# Antibody substitutions at the surface of a Flectobacillus protein

The target was a gliding motility-associated C-terminal domain-containing protein from Flectobacillus, possibly a single domain of it.

Target sequence: MNTFTPNEDGINDFWDLSDITTSFPNASVKLFNRWGNEVFNTNDYASNPFKGIIDDKEVKSSTYYYVIEIRKDWPTLTGYLTVIK

Starting antibody Fv: VH: EVQLVESGGGVVQPGRSLRLSCAASGFTFSKYLMHWVRQAPGKGLEWVAVILSDGSSKYYADSVKGRFTISRDNSKSTLYLQMNNLRAEDTAVYYCARDLGEQKEPIGPLPGDFAYWGQGTLVTVSS VL: QSVLTQPPSVSAAPGQKVTISCSGSSSNIEAEEVSWYQQLPGTAPKLLIYDDDDRPSGIPDRFSGSKSGTSATLGITGLQTGDEADYYCGTFDFSLESNVFGGGTKLTVL

This is the structural model for those sequences.
């Protein structure tokens, strides 16, 4: 389970995917809320990381479902991302 | 108006089976997560199971895994709970509950809120 | 025994304020939204608070929710005799992969 703390203290303020984005800068990254609404989507995660902000508002502590497509022919990576405020 | 009506409760001996139904009306049933929640007499609430809006995935409390099966028939707007190998500790009022919001993608397991409840149906497991 | 702990009972006079606590852990309250349910005697539960501090339509603003760390709190001001009920906190526990409720708190209005 991935967890980060977007409280602007300079520590774990964004979801770090550098282990993927260094080699695959165009990986598709999507997040879904508990009702399955897509709330975050980028193909340039290094420039546009998720910082716990949706529609210009800081989110409450919650868990999101992530879907990462590194390459078209590879298995999709899925799992949970937890935001702790 | 959202309505949920449970039925199928009764008195059964330990080891027997019972099937509960929940008839739903007043909303588009096929768009919502549905839950069973139970309450033993004089005790608190216990979540039992959830089924995704399209029926694709089902999740259970540890206390009922392997014995209970949640299912739904979206064409009949009906939720079911098949309860096998019943034990005395399964004695409870069983509530059907609907999530607060529509499920747009059938993903899980993610938490829901129990916004609408039926009146409950009593299951008594006794010799 | 629930992974969420509530006091078994609280009481206060009409017009007063009470708080009901719900103590959890990093695998539930700290990480997930908290909801609160009111169960009037002889009735099904009713959603009172969701997403830590939001009220569904029809719930008066004298009911409030808050969360800090691994604890959540339901506040009720301007107590009325009709508030006498059992109150449950609820959330998701990702370690159990399960929805969980507190054990419930009986509010008596004296």
């Amino acid at each position: 389970m991935n967890t980060f703390t977007p409280n602007e203290d300079g520590i774990n303020d964004f979801w770090d995917l550098s282990d993927i984005t260094t080699s695959f800068p165009n990986a598709s990254v999507k997040l879904f809320n508990r009702w399955g609404n897509e709330v975050f989507n980028t193909n340039d995660y290094a420039s546009n990381p998720f910082k716990g902000i949706i529609d210009d508002k800081e989110v409450k502590s919650s868990t999101y479902y992530y879907v990462i497509e590194i390459r078209k022919d590879w298995p999709t990576l899925t799992g949970y991302l937890t935001v702790i405020k | 108006e959202v309505q949920l009506v449970e039925s199928g409760g009764g008195v059964v001996q330990p080891g027997r089976s019972l099937r509960l139904s929940c008839a739903a009306s007043g909303f588009t049933f096929s768009k919502y997560l549905m839950h069973w929640v139970r309450q033993a007499p004089g005790k608190g609430l216990e979540w039992v199971a959830v089924i995704l809006s399209d029926g694709s995935s089902k999740y259970y409390a540890d206390s009922v895994k392997g014995r209970f099966t949640i299912s739904r028939d979206n064409s009949k707007s009906t939720l079911y709970l098949q309860m096998n190998n019943l034990r005395a500790e399964d004695t409870a009022v069983y509530y059907c509950a609907r999530d607060l919001g529509e499920q747009k993608e059938p993903i899980g397991p993610l938490p829901g809120d129990f916004a609408y409840w039926g009146q409950g149906t009593l299951v008594t497991v006794s010799s | 025994q629930s992974v969420l702990t509530q006091p078994p009972s609280v009481s206060a006079a009409p017009g007063q304020k009470v708080t009901i606590s719900c103590s959890g852990s990093s695998s539930n309250i700290e990480a997930e939204e908290v909801s609160w349910y009111q169960q009037l005697p002889g009735t099904a539960p009713k959603l009172l608070i969701y997403d830590d501090d939001d009220r569904p339509s029809g719930i008066p603003d004298r009911f409030s929710g808050s969360k800090s760390g691994t604890s959540a709190t339901l506040g009720i001001t301007g107590l009325q005799t009709g508030d006498e009920a059992d109150y449950y906190c609820g959330t998701f526990d990702f370690s159990l992969e399960s929805n969980v409720f507190g054990g419930g708190t009986k509010l008596t209005v004296l």

The site comprised strands bearing Phe32, Thr63, Tyr65 and Tyr80, together with loop residues including Arg34, Trp35 and Lys60. Antibody residues are marked HC (heavy chain) or LC (light chain) and numbered sequentially along each chain; unmarked residues belong to the target. All structures and effects were computed, and none rests on a binding measurement.

## HC CDR3 and the flanking LC loops

The first variant combined HC Ile107Tyr/Asp113Leu with LC Phe94Leu. The original residues had, respectively, lain against Phe32, Gly36 and Tyr65, formed a salt bridge with Arg34, and touched Met1. The variant was predicted to be beneficial and became the working design. HC Tyr107 reached Val67 and HC Leu113 met Trp35, so added hydrophobic contact may have outweighed the lost salt bridge.

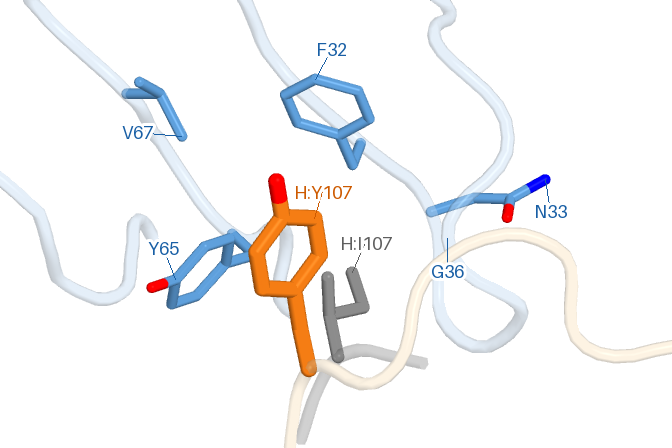
HC Ile107Tyr near Phe32, Tyr65 and Val67, with the old side chain gray, the new one orange and target residues blue. Dashes in these pictures mark polar contacts in a single prediction; the text follows the consensus of the predictions, so the two can differ.

HC Tyr107Asp/Gly108Asp/Pro109Met with LC Asp53Phe altered the tyrosine, two residues contacting Tyr80 and a salt bridge to Lys60. This was a large predicted loss for binding. No reliable pose emerged; carboxylates probably suited the aromatic surface poorly.

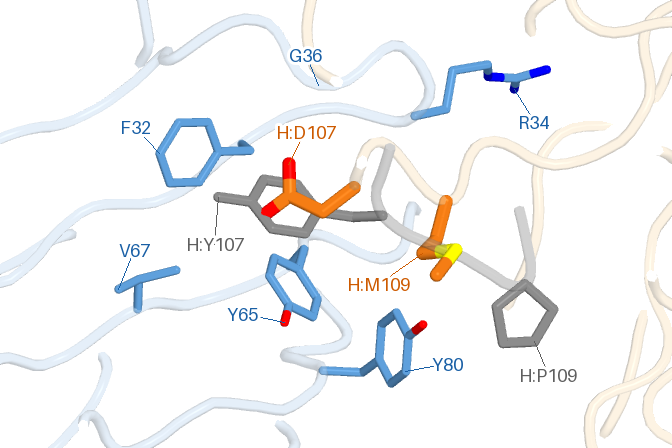
HC Tyr107Asp/Pro109Met overlaid on the earlier design's pose, near Phe32, Tyr65 and Tyr80.

HC Tyr107Leu came next, with LC Ala31Arg/Glu32Gln/Leu94Phe. Besides the tyrosine's contacts, these affected a backbone hydrogen bond to Ser62, a hydrogen bond to Thr63 and a marginal contact with Thr63 and Thr82. The set was predicted to favor complex formation and was carried forward. HC Leu107 kept Phe32 and Tyr65, LC Arg31 made a backbone hydrogen bond with Thr63 and reached Thr82, and LC Phe94 covered Thr63. Fuller coverage of these threonines plausibly helped.

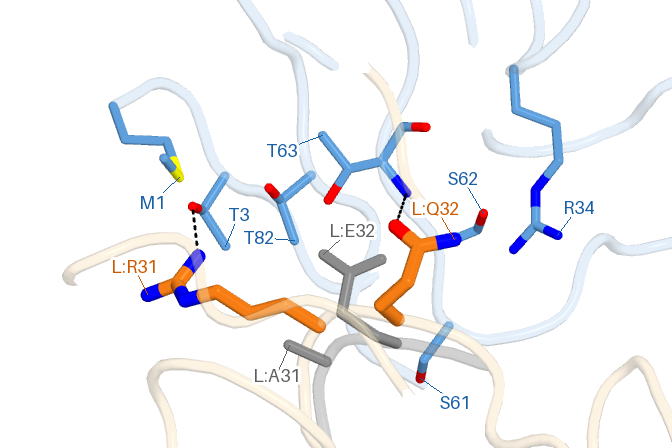
LC Ala31Arg/Glu32Gln near Ser62, Thr63 and Thr82.

HC Lys104Tyr/Leu110Gln with LC Glu30Met/Asp51Glu changed residues touching, in order, Trp35 and Asn37, Arg34 and Tyr65, Ile84, and Lys60. The predicted effect on binding was neutral, and the working design stood. HC Gln110 sat loosely, but the other contacts persisted, perhaps because those to Trp35 and Lys60 used backbone atoms.

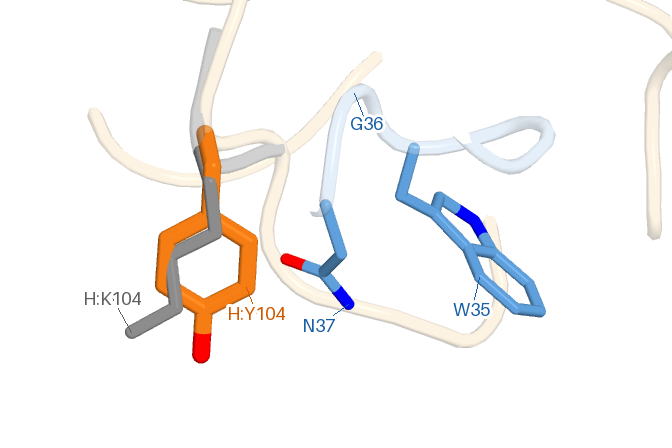
HC Lys104Tyr beside Trp35, Gly36 and Asn37.

HC Gly101Met/Leu107Met with LC Glu33Asn/Asp53Gln replaced a glycine grazing Trp35, the leucine against Phe32 and Tyr65, and acids paired with Arg34 and Lys60. Relative to the working design, this was a far poorer predicted binder. It could not be placed with confidence, possibly because both acids had been neutralized.

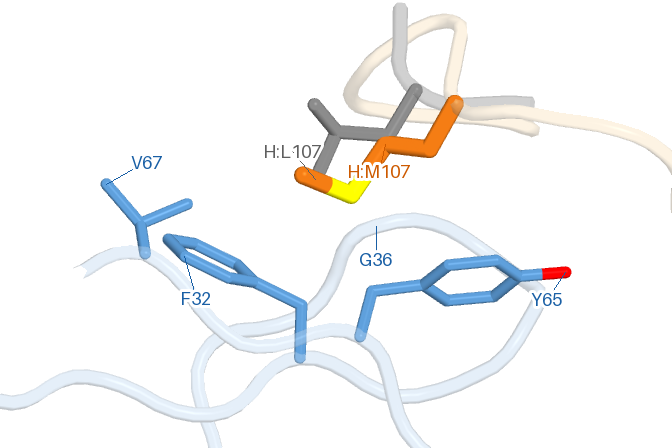
HC Leu107Met near Phe32, Tyr65 and Val67.

HC Glu105His/Gly108Leu/Pro109Phe/Leu113Trp involved residues touching Phe32 and Gly36 (HC Glu105), Tyr65 (HC Gly108 and Pro109) and Trp35 (HC Leu113). The prediction was detrimental. Despite new contacts with Tyr80 and Arg34, HC His105 missed Phe32 and HC Leu110 left Tyr65, suggesting that the bulkier residues displaced the loop.

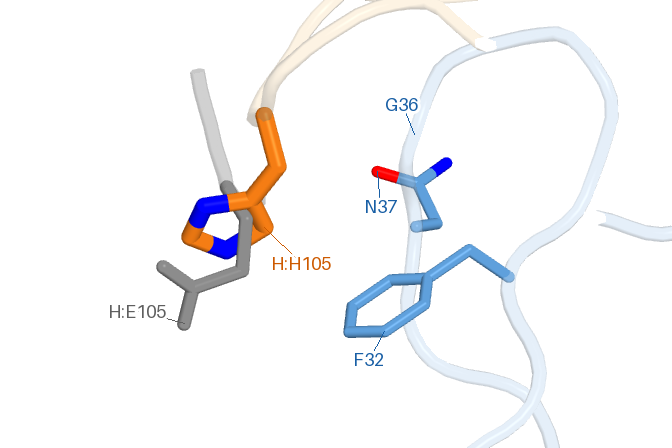
HC Glu105His near Phe32, Gly36 and Asn37.

## LC CDR3 and Thr63

LC Phe94Gln alone replaced the ring resting against Thr63. It was a predicted loss for binding. The glutamine hydrogen-bonded to Thr63, as did LC Gln32, while HC Glu105 lost Phe32. Polar bonds, which compete with water, apparently did not repay the lost nonpolar contact.

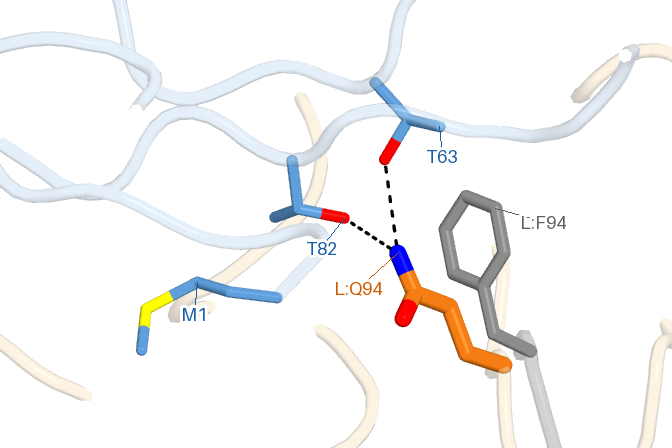
LC Phe94Gln near Met1, Thr63 and Thr82.

LC Asp52Glu/Phe94Leu with HC Leu100Met changed that ring again, along with an acid skimming Lys60 and a leucine against Trp35. The combination was expected to disfavor complex formation. LC Glu52 reached Lys60, but LC Leu94 and HC Met100 made only faint contact and HC CDR3 lost contacts with Tyr65, so looser packing was a likely cause.

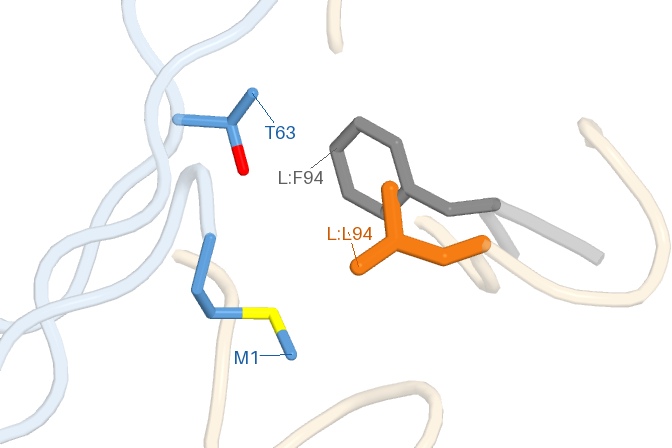
LC Phe94Leu near Met1 and Thr63.

## Around Arg34 and Trp35

HC Gly101Lys/Lys104Val/Pro111Ala/Leu113Asp replaced three residues at Trp35 and a proline against Arg34. The computed effect on binding was positive, and this became the working design. HC Lys101 lay against Trp35, HC Val104 added Gly36, and HC Ala111 made a backbone hydrogen bond with Arg34. HC Asp113 and LC Asp51 regained salt bridges to that arginine. Better charge pairing may have contributed, although no substitution was isolated.

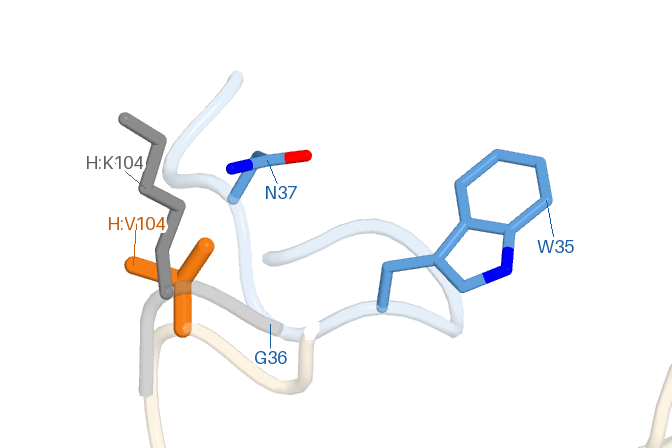
HC Lys104Val beside Trp35, Gly36 and Asn37.

HC Leu107Phe/Pro109Gly with LC Glu33Ser/Asp52Asn altered contacts with Phe32 and Tyr65, a backbone bond to Tyr80, and salt bridges to Arg34 and Lys60. Relative to the working design, the variant was a much weaker predicted binder. It had no dependable pose, and removal of the acids was again a plausible cause.

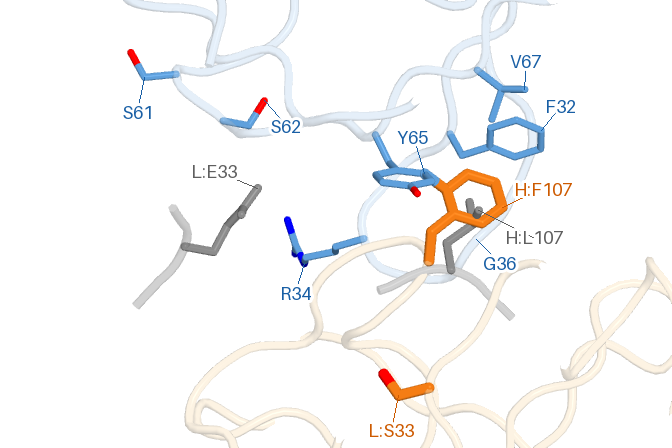
HC Leu107Phe and LC Glu33Ser near Phe32, Arg34, Ser62 and Tyr65.

HC Gln103Glu/Glu105Lys with LC Arg31Trp changed a glutamine brushing Trp35, the glutamate against Phe32 and Gly36, and an arginine by then hydrogen-bonded to Thr3, Thr63 and Thr82. The predicted verdict was strongly detrimental. The pose was uncertain; tryptophan probably could not reproduce the arginine's polar network, and the charge reversal may also have mattered.

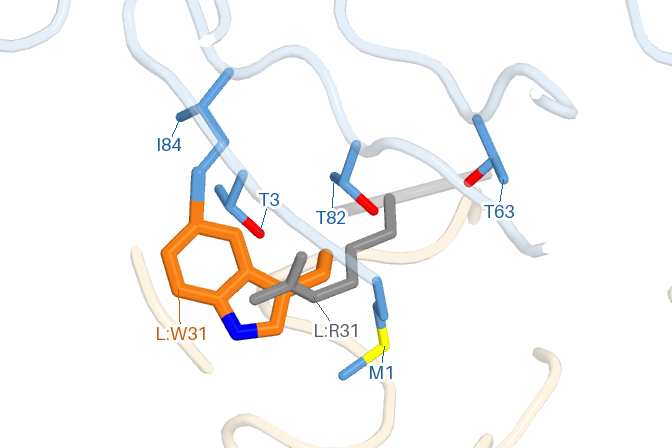
LC Arg31Trp near Thr3, Thr63 and Thr82.

LC Glu33Leu alone replaced the glutamate that paired with Arg34, hydrogen-bonded to Ser62 and touched Lys60. It was a large predicted loss for binding. Leucine still touched Lys60 and Ser62 but made neither polar bond. The position thus appeared to need more than packing, consistent with the earlier asparagine and serine variants.

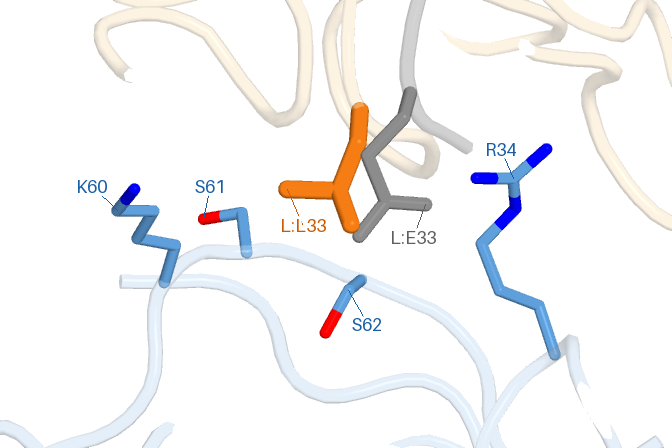
LC Glu33Leu among Arg34, Lys60 and Ser62.

HC Lys101Gly/Glu105Asp/Pro109Thr with LC Phe94Tyr affected contacts with, in order, Trp35, Phe32 and Gly36, Tyr80, and Thr63 and Tyr80. The set was predicted to disfavor complex formation strongly. HC Thr109 gained Arg34, but it and LC Tyr94 lacked Tyr80, the shorter HC Asp105 missed Phe32, and HC Gly101 only grazed Trp35. Reduced contact with the target's aromatic residues probably accounted for this.

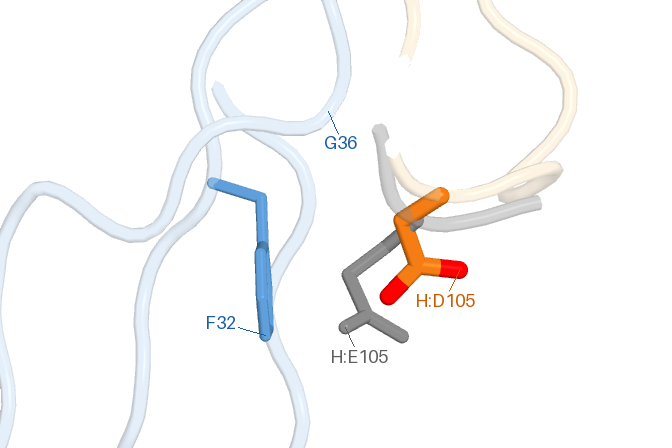
HC Glu105Asp beside Phe32 and Gly36.

## LC CDR1 and the neighboring loops

LC Arg31Val/Asp51Ala/Phe94Ile with HC Leu107Glu changed the arginine among the threonines, an acid paired with Arg34, the ring against Thr63 and Tyr80, and the leucine against Phe32 and Tyr65. The modelled effect on binding was strongly negative. No credible pose was found, perhaps because polar and hydrophobic contacts were disrupted together.

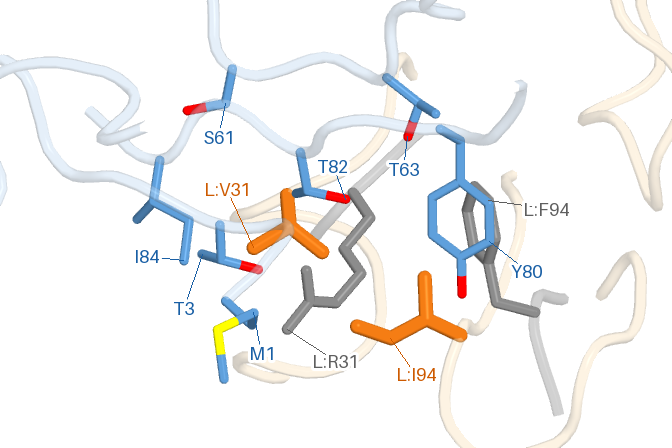
LC Arg31Val/Phe94Ile near Thr3, Thr63, Tyr80 and Thr82.

HC Lys101Gly/Val104Lys/Leu107Ile with LC Gln32Glu restored starting residues at positions touching Trp35, the Trp35–Asn37 loop, Phe32 and Tyr65, and, faintly, Arg34, Ser62 and Thr63. This made a poorer predicted binder than the working design. HC Ile107 kept both aromatic partners, but HC Lys104 lacked Gly36, LC Arg31 lost Thr3 and LC Asp52 lost Lys60. New contacts with Trp35 apparently did not compensate.

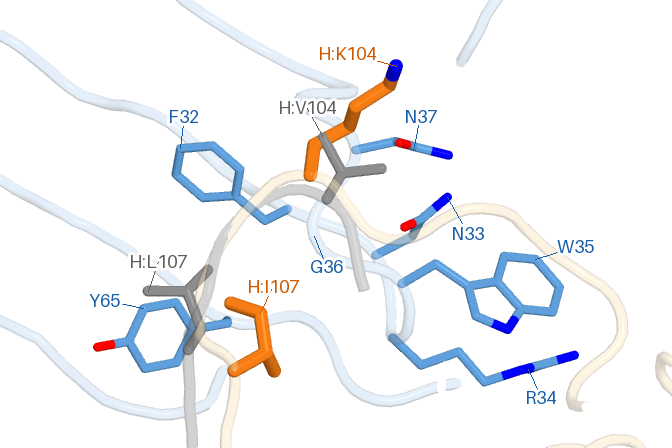
HC Val104Lys/Leu107Ile near Phe32, Trp35, Gly36 and Tyr65.

LC Gln32Val alone replaced the glutamine lying loosely by Arg34, Ser62 and Thr63. It was predicted to be beneficial and was retained. Valine only skimmed Thr63, and HC Ala111 lost its bond to Arg34, so the contacts did not explain the gain.

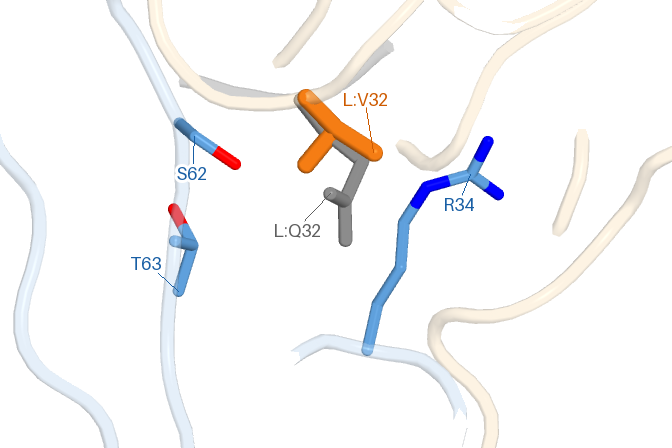
LC Gln32Val near Arg34, Ser62 and Thr63.

## What the target wants from a binder

The LC Gln32Val variant was the best overall, with a confidently modelled interface and far better predicted binding than the start. Its net substitutions were HC Gly101Lys/Lys104Val/Ile107Leu/Pro111Ala and LC Ala31Arg/Glu32Val.

Final design: VH: EVQLVESGGGVVQPGRSLRLSCAASGFTFSKYLMHWVRQAPGKGLEWVAVILSDGSSKYYADSVKGRFTISRDNSKSTLYLQMNNLRAEDTAVYYCARDLKEQVEPLGPLAGDFAYWGQGTLVTVSS VL: QSVLTQPPSVSAAPGQKVTISCSGSSSNIERVEVSWYQQLPGTAPKLLIYDDDDRPSGIPDRFSGSKSGTSATLGITGLQTGDEADYYCGTFDFSLESNVFGGGTKLTVL

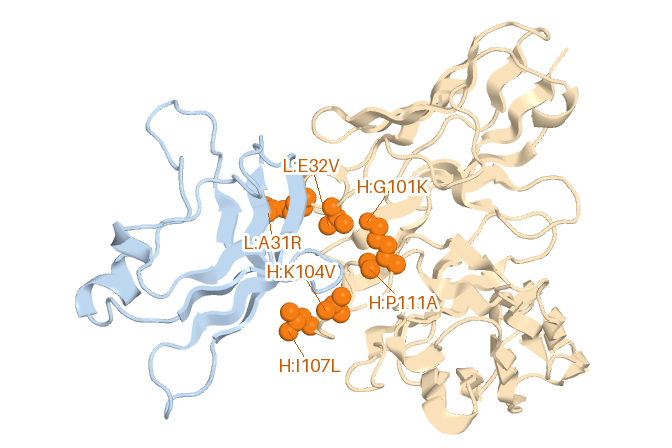
The final complex, with the target pale blue, the antibody pale orange and side chains differing from the start as orange spheres.

The predictions favored acids around Arg34 and Lys60, most clearly LC Glu33, accompanied by LC Asp51, LC Asp52 and HC Asp113. Single substitutions also supported phenylalanine over glutamine at LC 94, against Thr63, and valine over glutamine at LC 32.

On the weaker evidence of combined substitutions, they favored HC Leu107 against Phe32 and Tyr65, HC Glu105 reaching Phe32 and Gly36, and LC Arg31 hydrogen-bonding among the threonines. HC Lys101 lay against Trp35, and HC 104 kept its backbone bond to that residue with every side chain tried. The changes to avoid were neutralizing LC Glu33, making LC 94 a polar amide and, less certainly, placing acids at HC 107 or crowding HC CDR3 with bulky residues.